Reshaping a nanobody against a cyanovirin-N domain protein

How does a binder grip a patch of strands and loops where oily side chains lie among exposed backbone groups and scattered charges? It must cover the nonpolar surface while giving partners to the polar groups it buries. That is the problem posed by this site on a cyanovirin-N domain-containing protein from Pyricularia. All structures and binding outcomes here are computed predictions, with no experimental measurement behind them.

Target: MKLLHLTLTTAASLSATVQACAHFWGYITHSPIMGDTMDAGSEMVDDGRVVCSNSWSLRLEGDRFIYGCLPGYSLSVAKNGRDARYHAHGDDYTFGLGARSEKYCCIGACDDKGVKISCTDYSWDHWEFC

Starting nanobody: QVQLQESGGGLVQPGGSLRLSCAASGLTGSITLMSWYRQAPGKERELVATTSFVRGVSQYADSVKGRFTISRDNAKNTVSLQMNSLKPEDTAVYYCNLLVLSGGRRVEYWGQGTQVTVSS

Modelled complex:
Amino acid sequence: MKLLHLTLTTAASLSATVQACAHFWGYITHSPIMGDTMDAGSEMVDDGRVVCSNSWSLRLEGDRFIYGCLPGYSLSVAKNGRDARYHAHGDDYTFGLGARSEKYCCIGACDDKGVKISCTDYSWDHWEFC
Amino acid sequence: QVQLQESGGGLVQPGGSLRLSCAASGLTGSITLMSWYRQAPGKERELVATTSFVRGVSQYADSVKGRFTISRDNAKNTVSLQMNSLKPEDTAVYYCNLLVLSGGRRVEYWGQGTQVTVSS
Repeated sequence: MKLLHLTLTTAASLSATVQACAHFWGYITHSPIMGDTMDAGSEMVDDGRVVCSNSWSLRLEGDRFIYGCLPGYSLSVAKNGRDARYHAHGDDYTFGLGARSEKYCCIGACDDKGVKISCTDYSWDHWEFC
Repeated sequence: QVQLQESGGGLVQPGGSLRLSCAASGLTGSITLMSWYRQAPGKERELVATTSFVRGVSQYADSVKGRFTISRDNAKNTVSLQMNSLKPEDTAVYYCNLLVLSGGRRVEYWGQGTQVTVSS
């Protein structure tokens, strides 16, 4: 459920706060042989609008994945999936992220036709400002 | 444009040896993994061996352990597969696979394949 909040203050009228509901989801796979990867399709949807997407751009700078974003927005996620840093509406926000789980990463098939490597996923499906 | 050029396939008797080679060109990034896959008629493609250009480790399918050796030349962006003690069940088209990480994304490229036939 997206909730739009807009703070409007006037001397003669009701103050209305409209809070934008933001939805941010994705996952990072940590592989002992390939390093940290993030597949396409991770997006920040702010007030029903995609404002950042790793399909538009994704860079790895130091310990953070940097998303492509619309003007006035920025978004980065720590390689270990522990937090996101989001700039929107003139303010900076930090979110805790990530359920840690173990899985097999596979080179080729995930059966006797390939090789299984133990990997870690850091995944999130985060709602904020609602 | 990334291209993979495989070579070294052919016909060999059981117990014999072959060496496959694959060279990558046209890269815009650094290689993370190169791998050999194979596909026999009527079968699914399966991994044979993989080697990390970053971590220096190699992995093998159980069916080829002790008989096949993968090696790499980082300067030439080349991987080789030494195949010893070949068996008829090793008959397949062998494919080179290249994996590159770009900004945390996996990008894979495939060669056209080279035929290996092990027959009396």

Numbering runs sequentially along each chain, not by an antibody scheme. Every change is made in the binder, on the best design so far, called the template.

Round 1. T50G removes the side chain of CDR2 Thr50, which rests against target Ile107. Assuming the binder acquires T50G, the complex is predicted to be less stable. The variant has no reliable docked position. Glycine may leave a cavity and loosen the strand, and the template keeps Thr50.

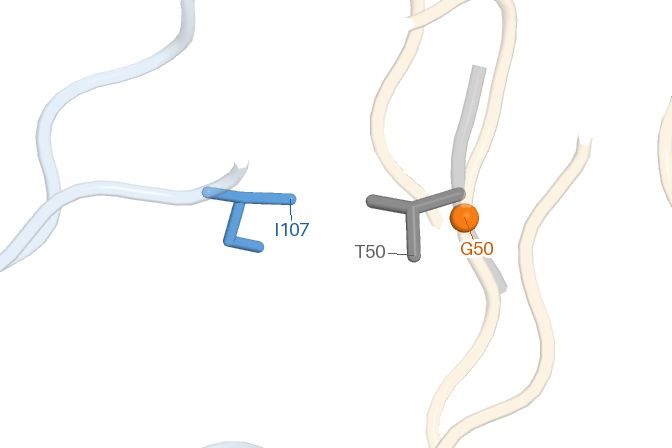
T50G beside target Ile107, with the old side chain gray, the new one orange and target residues blue. The close-ups each come from a single predicted structure, whose polar contacts are dashed; the description keeps to bonds found in a majority of the models.

Round 2. R55Y replaces CDR2 Arg55, which touches target Ile33 and hydrogen-bonds to the backbone of target Pro32. In simulations, the variant is predicted to bind more favorably than the template. Tyr55 gives up the hydrogen bond but lies along the target from Pro32 to Gly35. This largely nonpolar stretch probably suits an uncharged side chain better, and R55Y is carried forward.

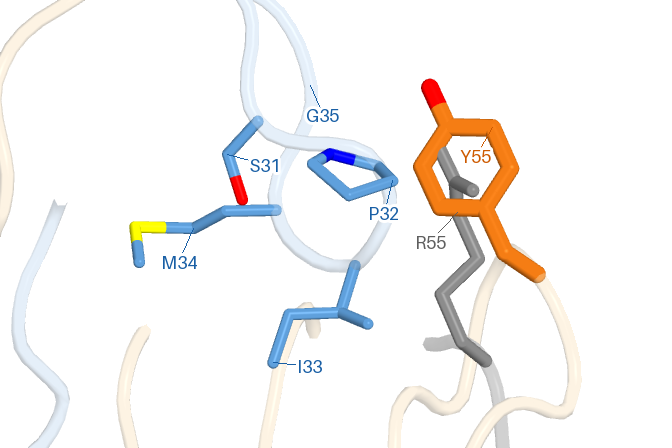
R55Y with target residues Ser31 through Gly35.

Round 3. R106F alters CDR3 Arg106, which touches target Met34 and forms a salt bridge with target Asp39. The predicted binding outcome is a large loss, and no dependable arrangement of the complex emerges. Phenylalanine cannot pair with aspartate, and in this template, which stays unchanged, perhaps nothing compensates.

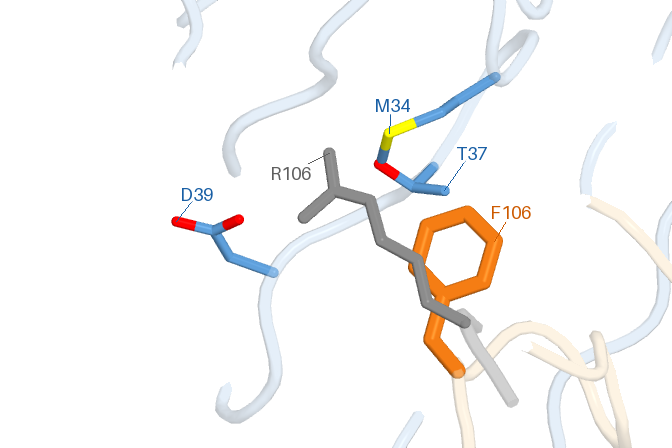
R106F with target Met34, Thr37 and Asp39.

Round 4. T32R+V57F+L99I changes CDR1 Thr32 and CDR3 Leu99, both against target Met34, and CDR2 Val57, against target Ile33. The combination is expected to make a looser binder than the template. Each new residue keeps its predecessor's partner, and binder Leu33 also reaches target Ile107. The contacts do not explain the decline, and the set is dropped.

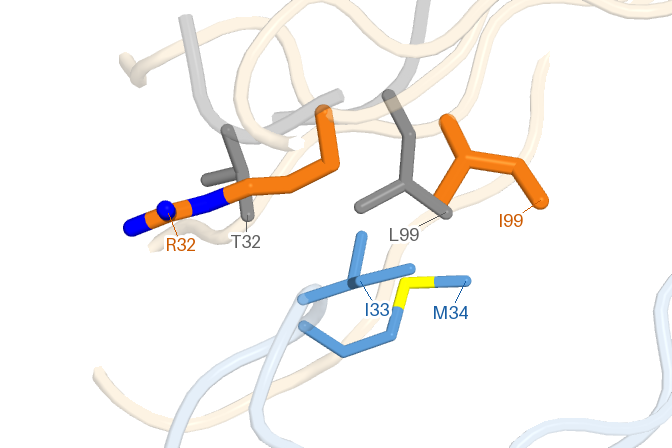
T32R and L99I with target Ile33 and Met34.

Round 5. Y55F+L101A+G104N+R105Y affects Tyr55, lying along target Pro32 to Gly35, and three CDR3 residues. Leu101 touches target Thr37, Gly104 pairs backbone to backbone with target Met38, and Arg105 hydrogen-bonds to the backbone of target Asn54. With these changes, predicted binding weakens sharply, and the binder cannot be placed reliably. Disturbing CDR3's polar anchors is a plausible cause, though no change is isolated. The template stands.

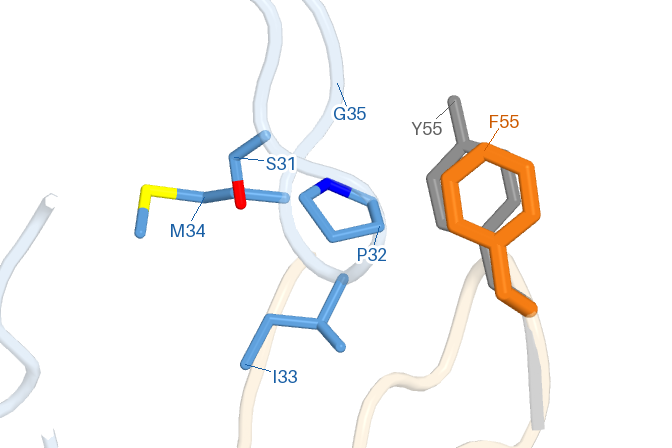
Y55F, with the variant laid onto the template's pose, beside target Ser31 through Gly35.

Round 6. Y55V+G56D+V57F+R106F replaces Tyr55 along target Pro32 to Gly35, Gly56 with no steady partner, Val57 on target Ile33, and Arg106 on target Met34 and Asp39. Assuming the binder acquires all four, the complex is expected to be more stable, and this becomes the template.

Val55 touches only target Ile33, and Asp56 makes no lasting contact. Phe57 spans target Ile33 and Ile117, while Phe106 covers target Met34 and Thr37. Binder Leu33 moves from target Ile33 to Ile107, and the framework lets go of target Lys113. Since R106F failed alone, its effect seems to depend on the rest of the binder. The smaller residue at 55 may let the rings settle differently.

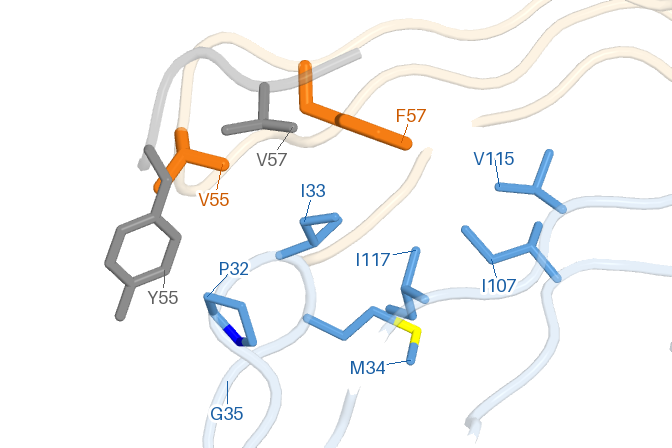
Y55V and V57F with target Pro32 through Gly35, Ile107, Val115 and Ile117.

Round 7. T32V+V55I+F106M alters Thr32 on target Met34, Val55 on target Ile33, and Phe106 on target Met34 and Thr37. In simulations, this variant is predicted to bind less favorably and is set aside. Those contacts persist, and the Met106 backbone bonds to target Asp39, but binder Ser52 loses its hydrogen bond to the backbone of target Ile33. That lost bond may contribute.

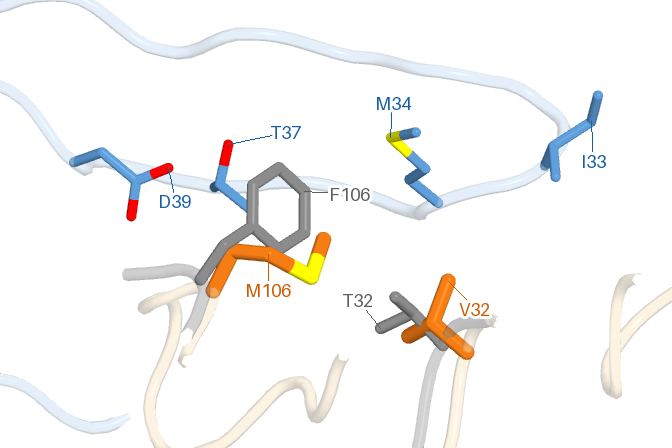
F106M and T32V with target Ile33, Met34, Thr37 and Asp39.

Round 8. T32R+F53W+L99I changes Thr32 on target Met34, CDR2 Phe53 with no steady partner, and Leu99, which now only grazes that methionine. The predicted binding outcome is a gain, and all three enter the template.

Arg32 lies against target Met34 and hydrogen-bonds to its backbone. Ile99 and binder Val54 close in on the same residue, while Trp53 has no lasting contact. Binder Gly104 adds a backbone hydrogen bond to target Thr37, and framework Leu47 meets target Gly114. A snugger enclosure of the methionine probably helps. However, T32R and L99I were also in round 4's losing set, so context matters.

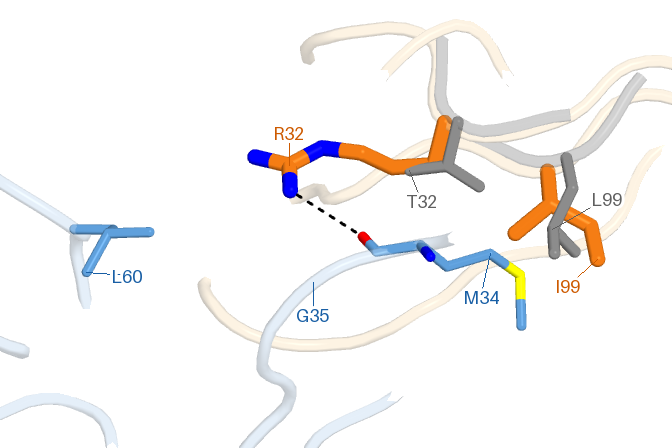
T32R and L99I with target Met34, Gly35 and Leu60.

Round 9. E108D shortens CDR3 Glu108, which has no steady target partner. It is expected to make the binder neither tighter nor looser. Asp108 keeps the charge and also stays clear of the target, which may explain the indifference. The template retains Glu108.

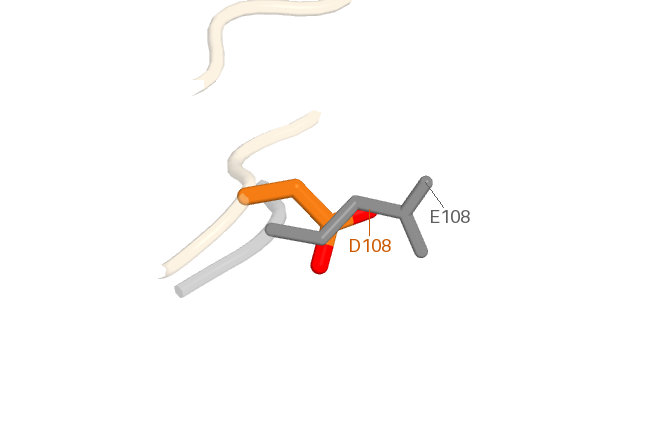
E108D, with no target residue near enough to draw.

Round 10. R32E+L33F+R105E+F106I replaces Arg32 on target Met34, CDR1 Leu33 on target Met34 and Ile107, Arg105 bonded to the backbone of target Asp39, and Phe106 across target Met34, Asp36 and Thr37. With this set, predicted binding weakens greatly, and no trustworthy complex forms. Glutamate cannot donate arginine's side-chain hydrogen bonds and could be repelled by the target's aspartates, though the nonpolar swaps may share the blame. None is kept.

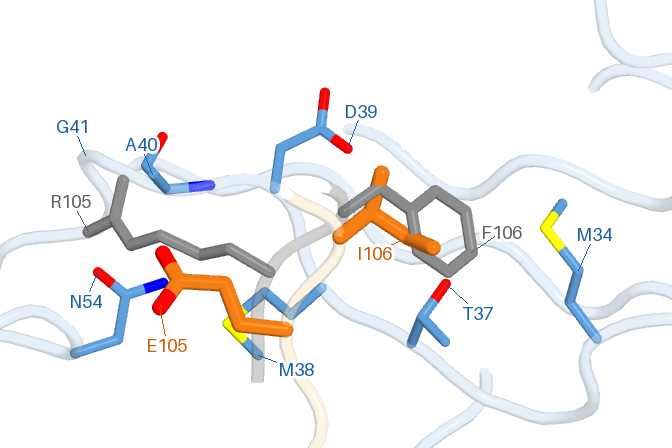
F106I and R105E with target Met34, Thr37 through Gly41, and Asn54.

Round 11. F57I+I99V+V100L+E108D changes Phe57 on target Ile33, Val115 and Ile117, Ile99 on target Met34, and two CDR3 residues without steady partners. Assuming the binder acquires them, the modelled complex is less stable, so the template stays. Ile57 loses hold of the target, and Val99 only brushes the methionine. Binder Leu33 and Leu47 pick up target Ile33 and Val115 respectively, apparently too little to offset the shorter reach at 57 and 99.

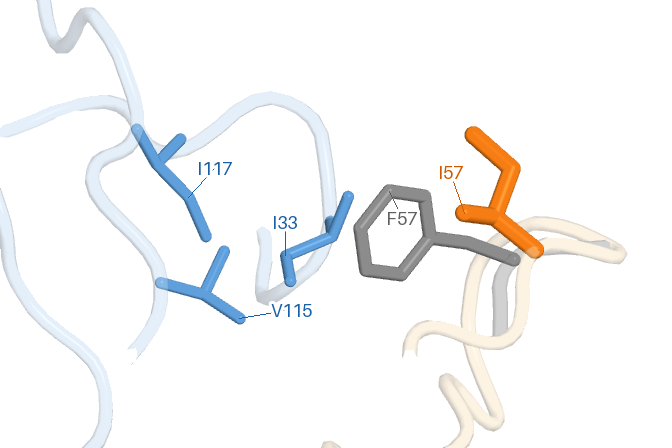
F57I with target Ile33, Val115 and Ile117.

Round 12. R32I+V54L+G103M alters Arg32 and Val54, both on target Met34, and CDR3 Gly103, which skims target Leu58. In simulations, the variant is predicted to bind far less favorably and is discarded. Its placement is too uncertain to read contacts from. Isoleucine cannot supply Arg32's hydrogen bond, and the bulkier residues at 54 and 103 may crowd the interface.

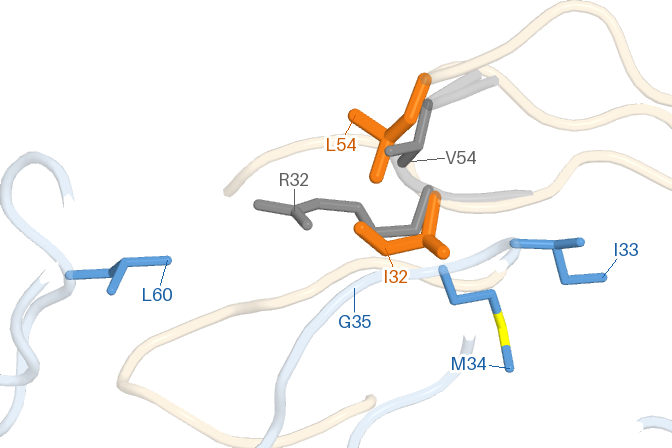
R32I and V54L, with the variant laid onto the template's pose, beside target Ile33, Met34, Gly35 and Leu60.

Round 13. S52D+V55I+Q59V+F106L replaces Ser52, bonded to the backbone of target Ile33, Val55 against that isoleucine, Gln59 on target Val115, and Phe106 across target Met34, Asp36 and Thr37. The predicted binding outcome is a large loss, leaving the template in place. Asp52 drops the hydrogen bond, and Leu106 loses target Asp36 and a backbone bond to target Thr37. Binder Arg32's hydrogen bond, Val54's touch on target Met34 and Phe57's on target Ile117 also go, suggesting that the whole fit loosens.

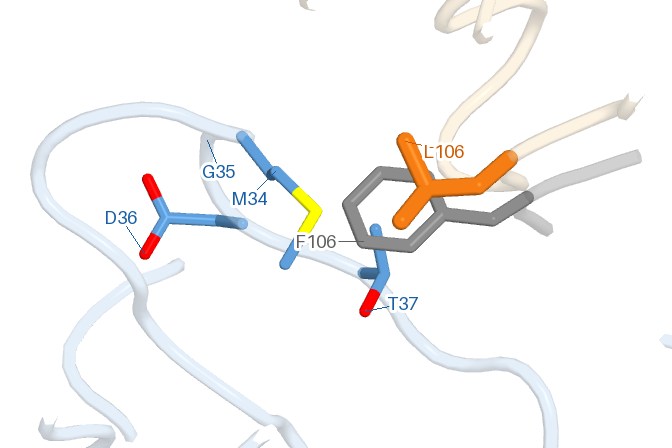
F106L with target Met34 through Thr37.

Round 14. R32K+V55T+F57V+L101D changes Arg32 on target Met34, Val55 on target Ile33, Phe57 on target Ile33, Val115 and Ile117, and Leu101, which grazes target Asp36 and Leu60. Together they are expected to make a much looser binder, and none is kept.

The binder shifts position. Thr55 bonds to the backbone of target Pro32 and Ile33, and the framework regains target Lys113 and Val115. But Lys32 lacks arginine's hydrogen bond, Val57 reaches only target Ile33, and Asp101 has no partner. Binder Ile99 leaves target Met34, and Gly104 releases target Thr37 and Met38. The new contacts seem a poor trade for these.

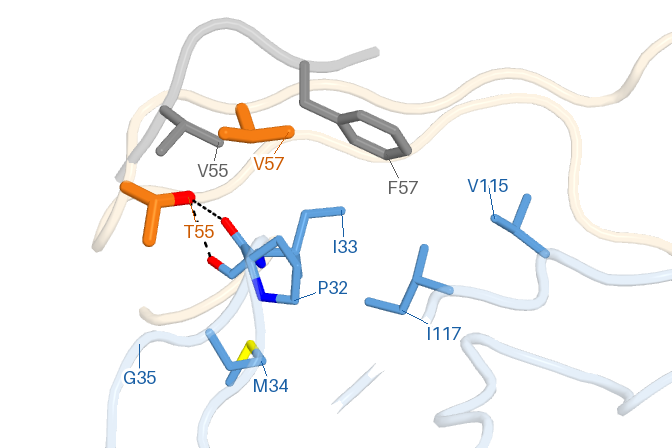
V55T and F57V with target Pro32 through Gly35, Val115 and Ile117.

Round 15. T50V+I99L+F106S alters Thr50 on target Ile107, Ile99 on target Met34, and Phe106 across target Met34, Asp36 and Thr37. With these changes, computed binding weakens, and the template is retained. Val50 and Leu99 keep their partners, while Ser106 trades the ring's coverage for hydrogen bonds to target Asp39. Binder Gly104 loses its bond to target Thr37, although Leu101 now touches that residue. The uncovered surface plausibly costs more than the new bonds return.

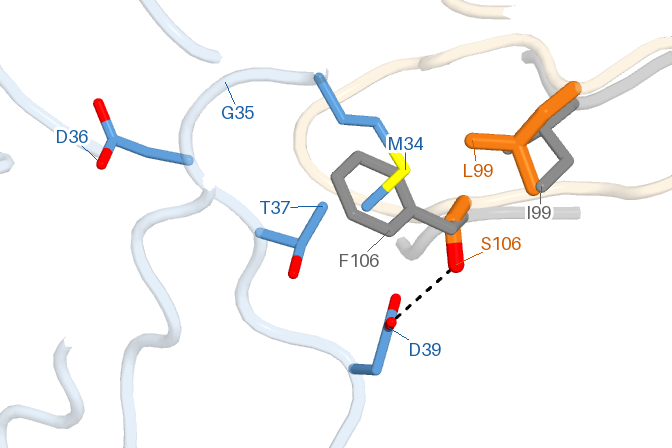
F106S and I99L with target Met34 through Thr37, and Asp39.

The best design overall comes from round 8 and carries T32R+F53W+R55V+G56D+V57F+L99I+R106F. It is predicted to bind far better than the start, with moderate confidence in the modelled interface.

Final nanobody: QVQLQESGGGLVQPGGSLRLSCAASGLTGSIRLMSWYRQAPGKERELVATTSWVVDFSQYADSVKGRFTISRDNAKNTVSLQMNSLKPEDTAVYYCNLIVLSGGRFVEYWGQGTQVTVSS

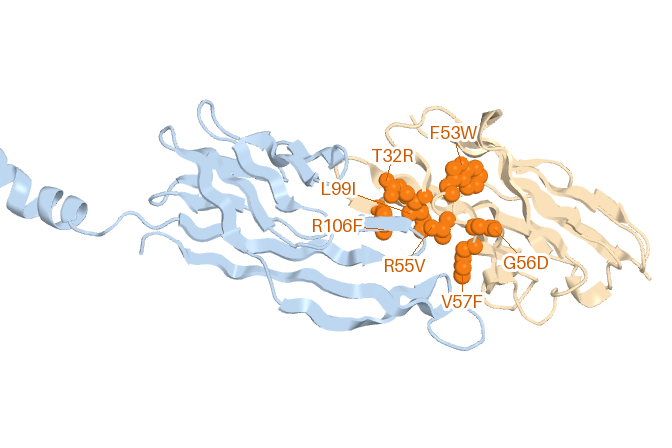
The final complex, with the target pale blue, the binder pale orange and side chains that differ from the start as orange spheres.

The predictions favor surrounding target Met34 with nonpolar surface from binder Leu33, Val54, Ile99 and Phe106, with Arg32 long enough to lie alongside and bond to its backbone. They also favor an aromatic ring at binder position 57 bridging target Ile33, Val115 and Ile117, a compact Val55 beside it, and a side chain at 50 to meet target Ile107. Hydrogen bonds complete the fit, mostly to target backbone: binder Tyr37 to Gly108, Ser52 to Ile33, Gly104 to Met38 and Arg105 to Asp39.

The predictions disfavor glycine at binder position 50 and sets that shrink Phe57 or Phe106, replace Arg32, or put acidic residues at 52, 101 or 105. Most of these preferences come from combined changes, so each needs retesting when its neighbors change.